# Side-chain replacements in a nanobody against a RelE/ParE toxin

The target is a bacterial type II toxin-antitoxin system toxin of the RelE/ParE family.

Target sequence: MAYKIEWDIRAYRELKEINNKDAVRILNAVNKLYKQPYVSGEPLEGKFKGKYRMRVGDYRVIYWVKEDEKTVYIISVGHRKDIYR

Starting nanobody, numbered sequentially along the chain: EVQLVESGGGLVEAGGSLRLSCVASGLTHLLLAMAWFRQVPGQEREFVSHIILKLGKTYYADSVKGRFTISRDNAKNAMYLQMNELKPDDTAVYYCAATFEIEDNMRLPENWDFWGQGTQVTVSS

The predicted pose of the binder on its target:
Amino acid sequence: MAYKIEWDIRAYRELKEINNKDAVRILNAVNKLYKQPYVSGEPLEGKFKGKYRMRVGDYRVIYWVKEDEKTVYIISVGHRKDIYR
Amino acid sequence: EVQLVESGGGLVEAGGSLRLSCVASGLTHLLLAMAWFRQVPGQEREFVSHIILKLGKTYYADSVKGRFTISRDNAKNAMYLQMNELKPDDTAVYYCAATFEIEDNMRLPENWDFWGQGTQVTVSS
């Protein structure tokens, strides 16, 4: 029913480097993944197959859903032009 | 759903110190911020301090800056308010509050989702 939300250490570091206003927007948006993580983001293809992306203003959150653990794992957070390479 | 339980209130002489605790239970992994408010009977709840949990960012009302310190213990799902140099004007019921969503003005009581039952702090002269 509800998902746990866990942050990879790299994603956590990336979040702390973002200005507070945008970091708060990202935190608010990530919290919404706890109910419907498959609907709230879009599935990725190619080399990111199996992962999801959520848009928050100019930022993107990459995550995967560990269904067997009922956990959304936040992999990375970054500006849209940086997160794609 | 989140439950908050305050403790640590009591009677203290002016100039003294108290440490308030707030322990959260329930869906605590979704909490983004926690706060202290206080209320004197017949008045609206007054903002005292808040903390953005994942960022560690703290905020204080002007009337308590330099005297009060908000902090948290990640392991215990607990938040604290260290209250030093207490004044009779600090006498109030202190409430813990928490939220799943951070708004632009967190000094407003209506922007907090969960509330404790309060703990009385009385500062005598």

All structures and effects on binding described here are computed predictions, not measurements.

1. What does K to M at binder position 54 do? This CDR2 lysine lies against target W7, Y12 and L27, and its backbone hydrogen bonds to Y12. Prediction: affinity increases, making this mutant the running best. Methionine keeps those contacts and probably suits the largely nonpolar patch because it offers similar reach without a charge.

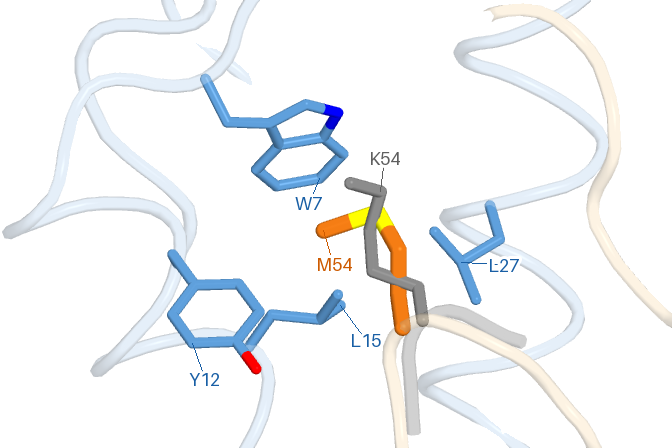
K to M at position 54 near target W7, Y12, L15 and L27, with the old side chain gray, the new one orange and target residues blue. Dashes in these pictures mark polar contacts in a single prediction; the text follows the consensus of the predictions, so the two can differ.

2. What about L to Y at position 30, I to P at 52 and Y to I at 59? In CDR1, L30 rests on target Y34 and makes a backbone hydrogen bond to target N31. The other two only graze the target. Prediction: binding is greatly reduced. Y30 adds contacts with target Y3 and I5, while positions 52 and 59 lose touch. Proline might distort CDR2, but the cause is not isolated.

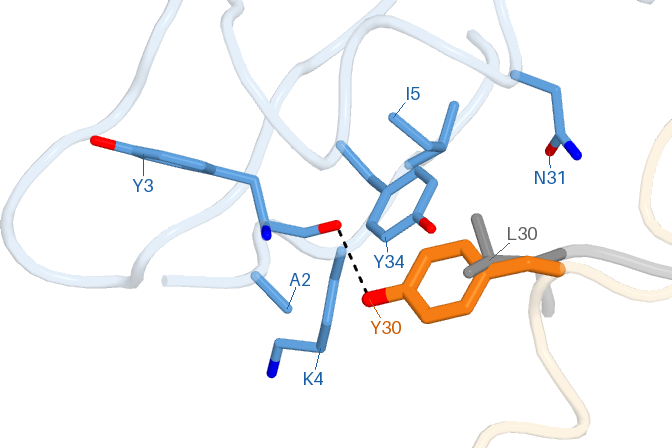
L to Y at position 30, near target Y3, I5, N31 and Y34.

3. Does H to D at position 29 matter? This CDR1 histidine leans on target K4. Prediction: binding is essentially unchanged, so the running best stays. Aspartate only brushes target K4 and I5, forming no salt bridge, which suggests the histidine contact contributes little.

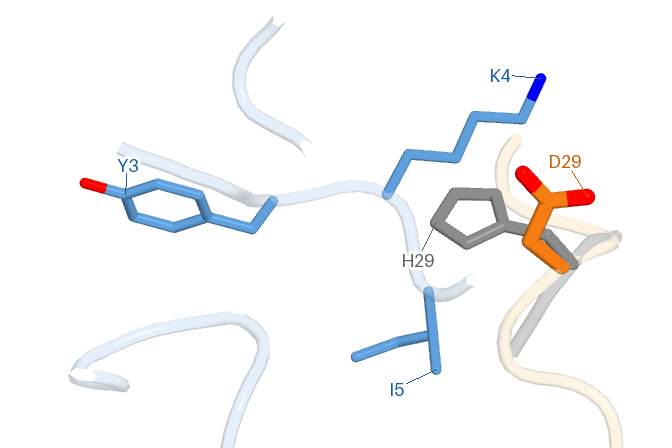
H to D at position 29, beside target Y3, K4 and I5.

4. How does I to S at position 102 fare? This CDR3 isoleucine covers target V24 and hydrogen bonds through its backbone to target N28. Prediction: the mutant binds far worse. Serine keeps the bond but loses V24, and binder L32 comes off target N31. Nonpolar cover for V24 appears to matter.

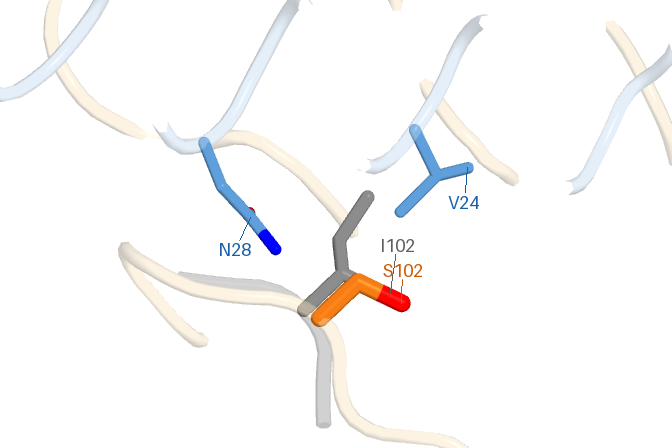
I to S at position 102, with target V24 and N28.

5. What follows from H to Y at position 29, L to Y at 32 and E to H at 101? H29 touches target K4, L32 sits against target L27, N28 and N31, and E101 skims target N28 and K32. Prediction: affinity decreases sharply. No reliable binding arrangement emerges, so contacts cannot explain the loss, though tyrosine may be too bulky at 32.

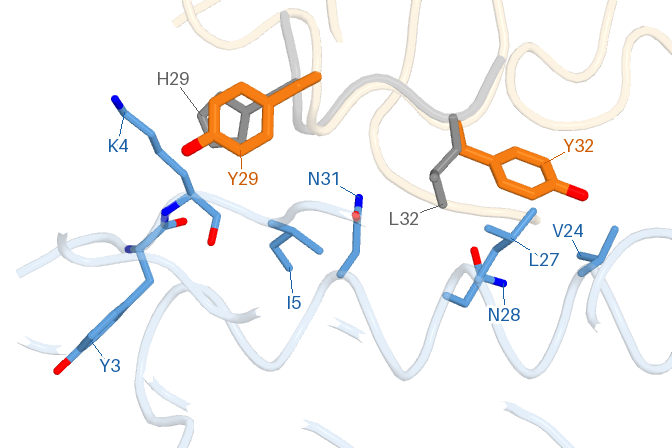
L to Y at position 32 and H to Y at 29, laid onto the earlier design's pose near target K4, L27, N28 and N31.

6. What about K to I at position 57, D to E at 104 and D to S at 113? K57 in CDR2 contacts target N20, while neither CDR3 aspartate has a lasting target contact. Prediction: binding is improved, and all three replacements enter the running best. I57 still meets N20, the other two remain out of contact, and binder L55 loses target A23. The contacts do not explain the gain.

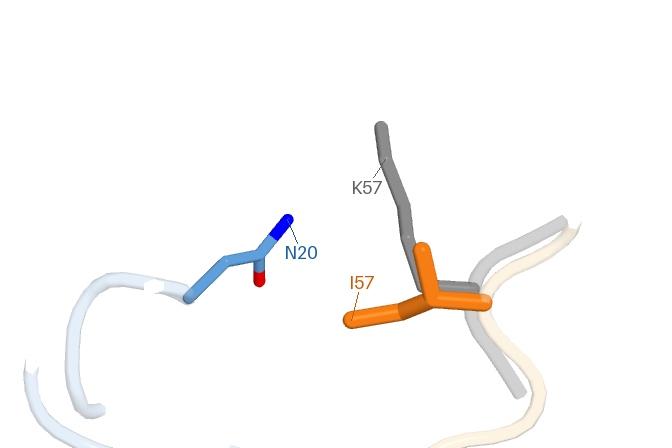
K to I at position 57, next to target N20.

7. What happens with H to S at position 29, L to I at 31 and P to V at 109? Only H29 has a steady partner, target K4. Prediction: affinity increases, and this mutant becomes the running best. S29 hydrogen bonds to the backbone of target I5, binder L30 gains I5, and binder L55 regains target A23. A small serine may let CDR1 settle against the target strand, though I31 and V109 could contribute indirectly.

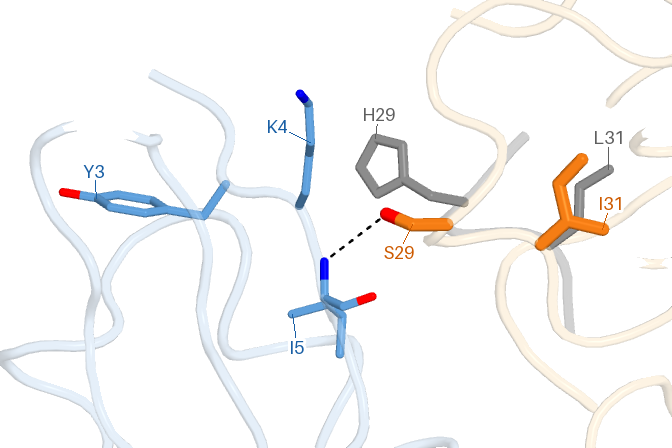
H to S at position 29 and L to I at 31, with target Y3, K4 and I5.

8. How about L to F at position 32, L to M at 55 and I to L at 57? L32 contacts target L27, N28 and N31; L55, target L15, A23 and L27; and I57, target N20. Prediction: the combination hurts badly. The modelled complex is too uncertain to interpret. All three stay nonpolar, so shape may be the problem.

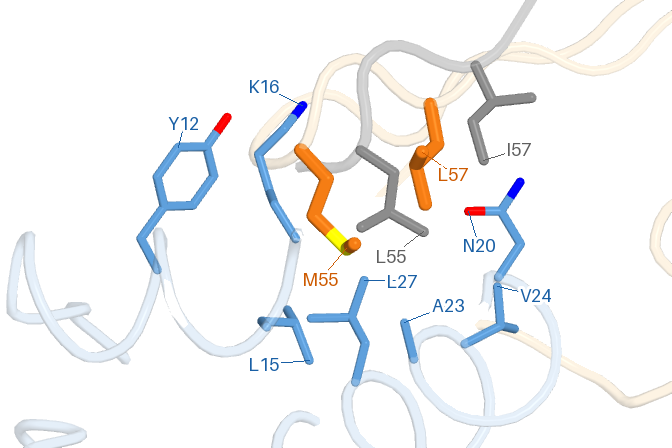
L to M at position 55 and I to L at 57, near target L15, N20, A23 and L27.

9. What comes of S to D at position 29, L to Y at 30 and I to V at 102? S29 bonds to the target I5 backbone, L30 meets target I5, N31 and Y34, and I102 meets target V24 and N28. Prediction: binding is reduced. V102 keeps its contacts and Y30 gains a bond to the target Y3 backbone, but neither D29 nor Y30 holds I5, a possible cause.

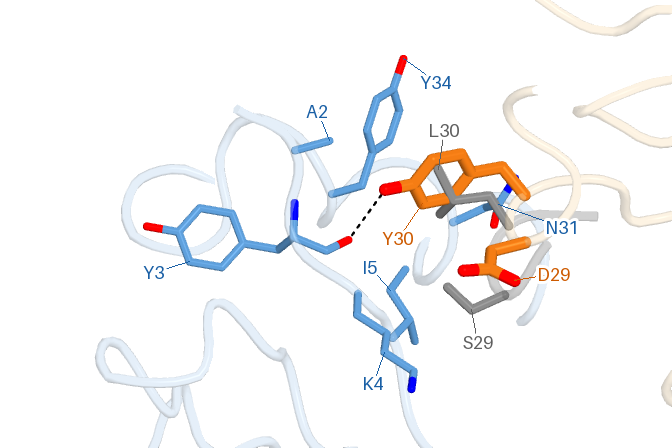
L to Y at position 30 and S to D at 29, near target Y3, I5, N31 and Y34.

10. What about L to V at position 32, F to Q at 100 and I to V at 102? L32 spans target L27, N28 and N31, the F100 backbone bonds to N31, and I102 meets target V24 and N28. Prediction: the mutant binds much worse. Q100 and V102 retain their contacts, but V32 loses N28 and binder L30 loses target I5. Shorter side chains may loosen the fit against this helix.

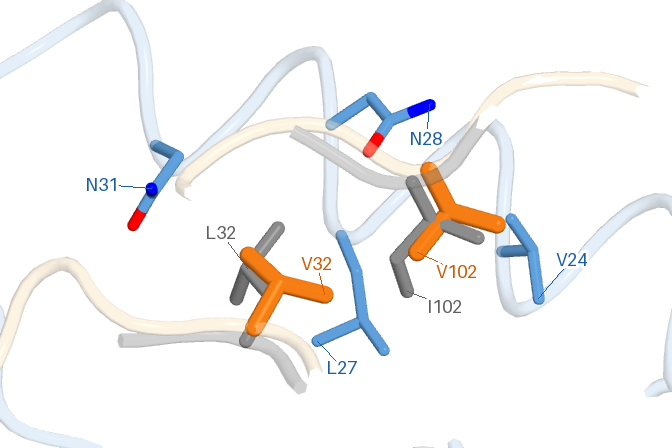
L to V at position 32 and I to V at 102, with target V24, L27, N28 and N31.

11. What results from S to F at position 29, M to W at 54 and F to Y at 100? S29 and F100 hydrogen bond to target I5 and N31, respectively, and M54 now touches target W7, Y12, L15 and L27. Prediction: affinity decreases steeply. Y100 keeps its bond, F29 swaps its bond for packing on target K4 and I5, and W54 retains only Y12. Tryptophan may be too large for this patch.

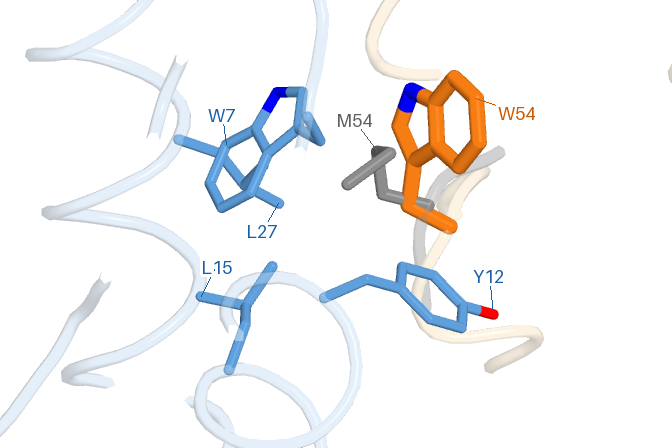
M to W at position 54, with target W7, Y12, L15 and L27.

12. How do S to Q at position 29, L to H at 55 and F to A at 100 fare? S29 bonds to target I5, L55 rests on target L15, A23 and L27, and F100 bonds to target N31. Prediction: binding is strongly reduced. A100 preserves its backbone bond, but Q29 loses I5, and H55 trades A23 and L27 for target K16. Polar histidine plausibly suits this greasy surface poorly.

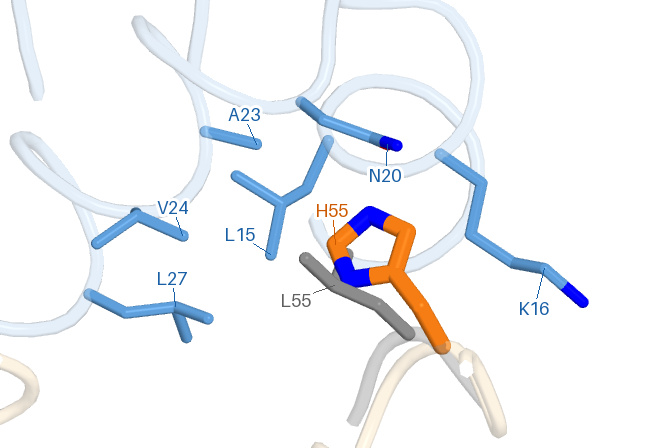
L to H at position 55, near target L15, K16, A23 and L27.

13. What about L to H at position 30, E to L at 101 and I to R at 102? L30 meets target I5, N31 and Y34, E101 grazes target N28, and I102 meets N28 and target V24. Prediction: these hurt considerably. The binder shifts and L101 gains target N31 and K32, but H30 makes only glancing contact and R102 loses V24. Polar groups at two nonpolar contacts may be responsible.

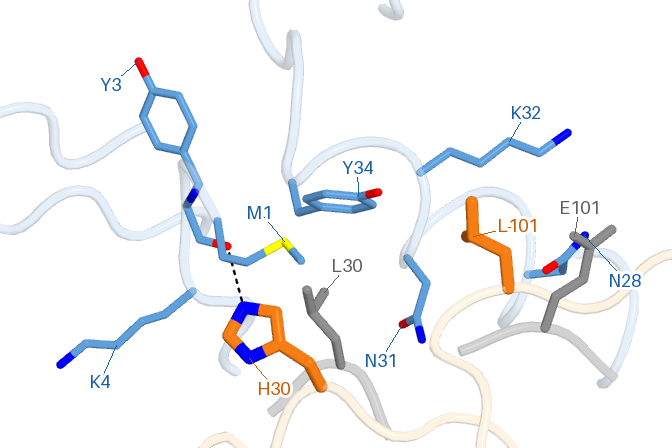
L to H at position 30 and E to L at 101, near target Y3, N31, K32 and Y34.

14. What follows from L to Y at position 32, M to F at 54 and L to K at 55? The original residues all touch target L27, with M54 also reaching target W7, Y12 and L15. Prediction: the mutant binds far worse. No dependable complex is modelled, so crowding by two rings and a charge on nonpolar surface remain guesses.

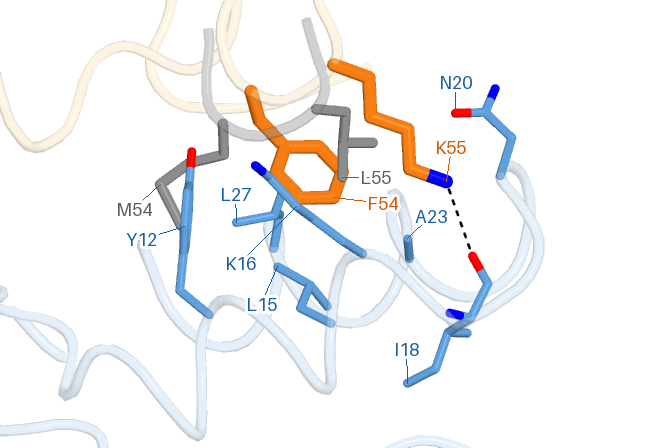
M to F at position 54 and L to K at 55, near target Y12, L15, A23 and L27.

15. What do M to V at position 54, F to T at 100 and I to N at 102 do? M54 spans target W7, Y12, L15 and L27, F100 bonds to target N31, and I102 meets target V24 and N28. Prediction: affinity decreases greatly. All three backbone bonds survive, yet V54 loses W7 and L15, and CDR1 loses target I5. Those bonds alone seem insufficient.

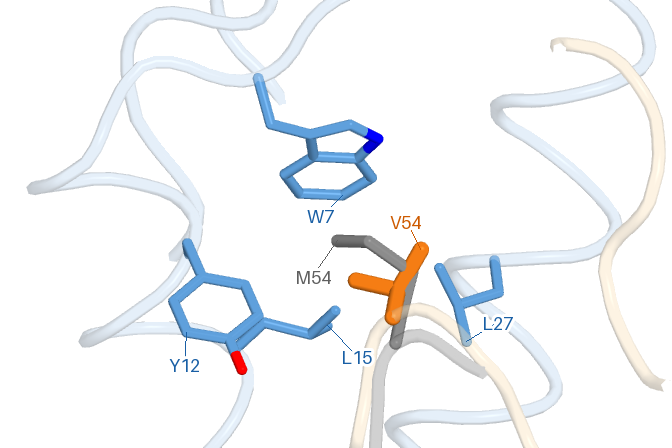
M to V at position 54, with target W7, Y12, L15 and L27.

16. What does M to V at position 54 do alone? Methionine touches target W7, Y12, L15 and L27, with a backbone bond to Y12. Prediction: binding is heavily reduced. Valine loses W7, L15 and the bond. Both residues are nonpolar, so methionine's length and flexibility probably matter.

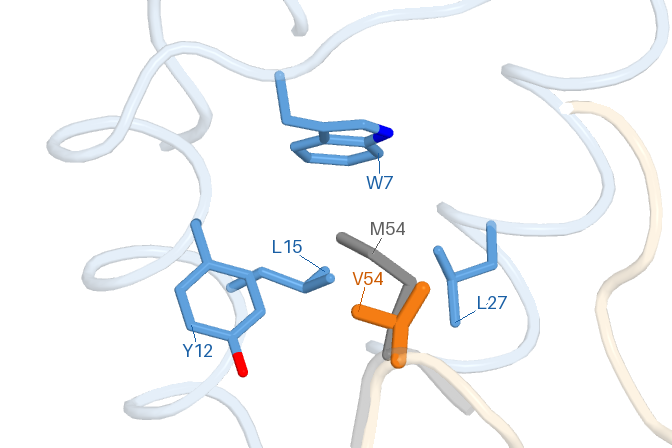
The single M to V replacement at position 54, with target W7, Y12, L15 and L27.

17. How does L to W at position 55 fare? Leucine lies on target L15, A23 and L27. Prediction: affinity decreases. Tryptophan instead contacts target N20, A23 and V24, hydrogen bonding to N20, while binder M54 loses target W7 and Y12. The large ring seems to dislodge its neighbor.

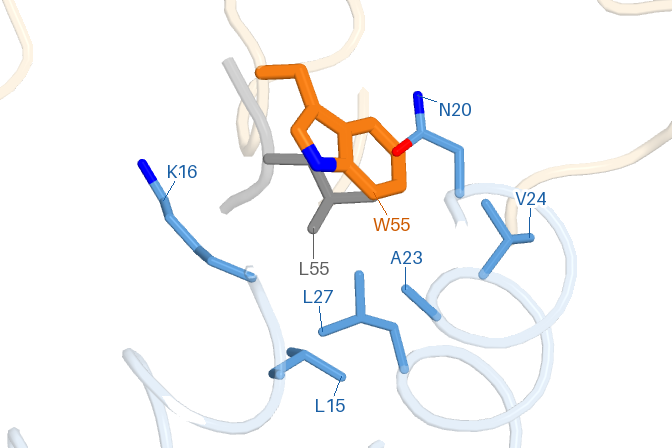
L to W at position 55, near target L15, N20, A23, V24 and L27.

18. What about L to N at position 32? Leucine sits against target L27, N28 and N31. Prediction: the replacement hurts. Asparagine exchanges that packing for a hydrogen bond to the target L27 backbone, and binder M54 loses its bond to target Y12. The new bond apparently cannot repay those losses.

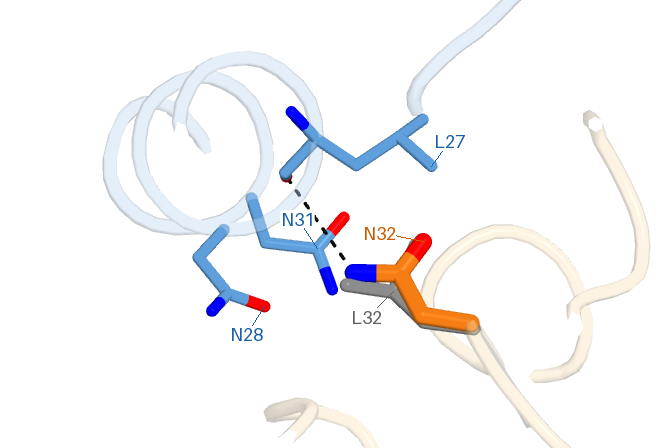
L to N at position 32, with target L27, N28 and N31.

The best design overall is mutant 7, which carries the replacements from mutants 1, 6 and 7. Its interface is confidently modelled, and it is predicted to bind far better than the starting nanobody.

Final sequence: EVQLVESGGGLVEAGGSLRLSCVASGLTSLILAMAWFRQVPGQEREFVSHIILMLGITYYADSVKGRFTISRDNAKNAMYLQMNELKPDDTAVYYCAATFEIEENMRLVENWSFWGQGTQVTVSS

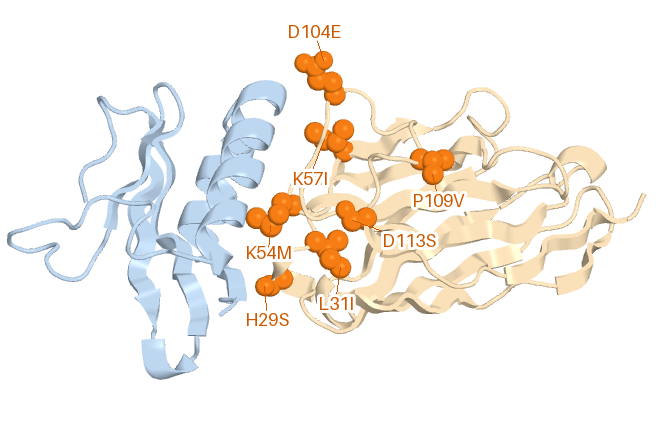
The final complex, with the target pale blue, the binder pale orange and side chains that differ from the start as orange spheres.

For this target, the predictions favor closely fitting nonpolar side chains. Binder position 54 does best with long, flexible methionine across target W7, Y12, L15 and L27. Leucines at binder positions 32 and 55 complete the cover of target L27, and isoleucine at 102 covers target V24. Single replacements support all four choices.

Evidence for serine at 29 and leucine at 30, both meeting target I5, and for isoleucine at 57 beside target N20 comes only from combined changes. Binder positions 30, 100 and 102 also supply backbone hydrogen bonds to target N31 or N28, though the side-chain preference at 100 is unresolved.

The predictions argue against shortening 54 or 102, placing a charge at 54, or using a polar residue at 32 or tryptophan at 55. Rings at 32 and 54 also look risky, although they appear only in combinations. Avoid trading nonpolar packing for an extra hydrogen bond.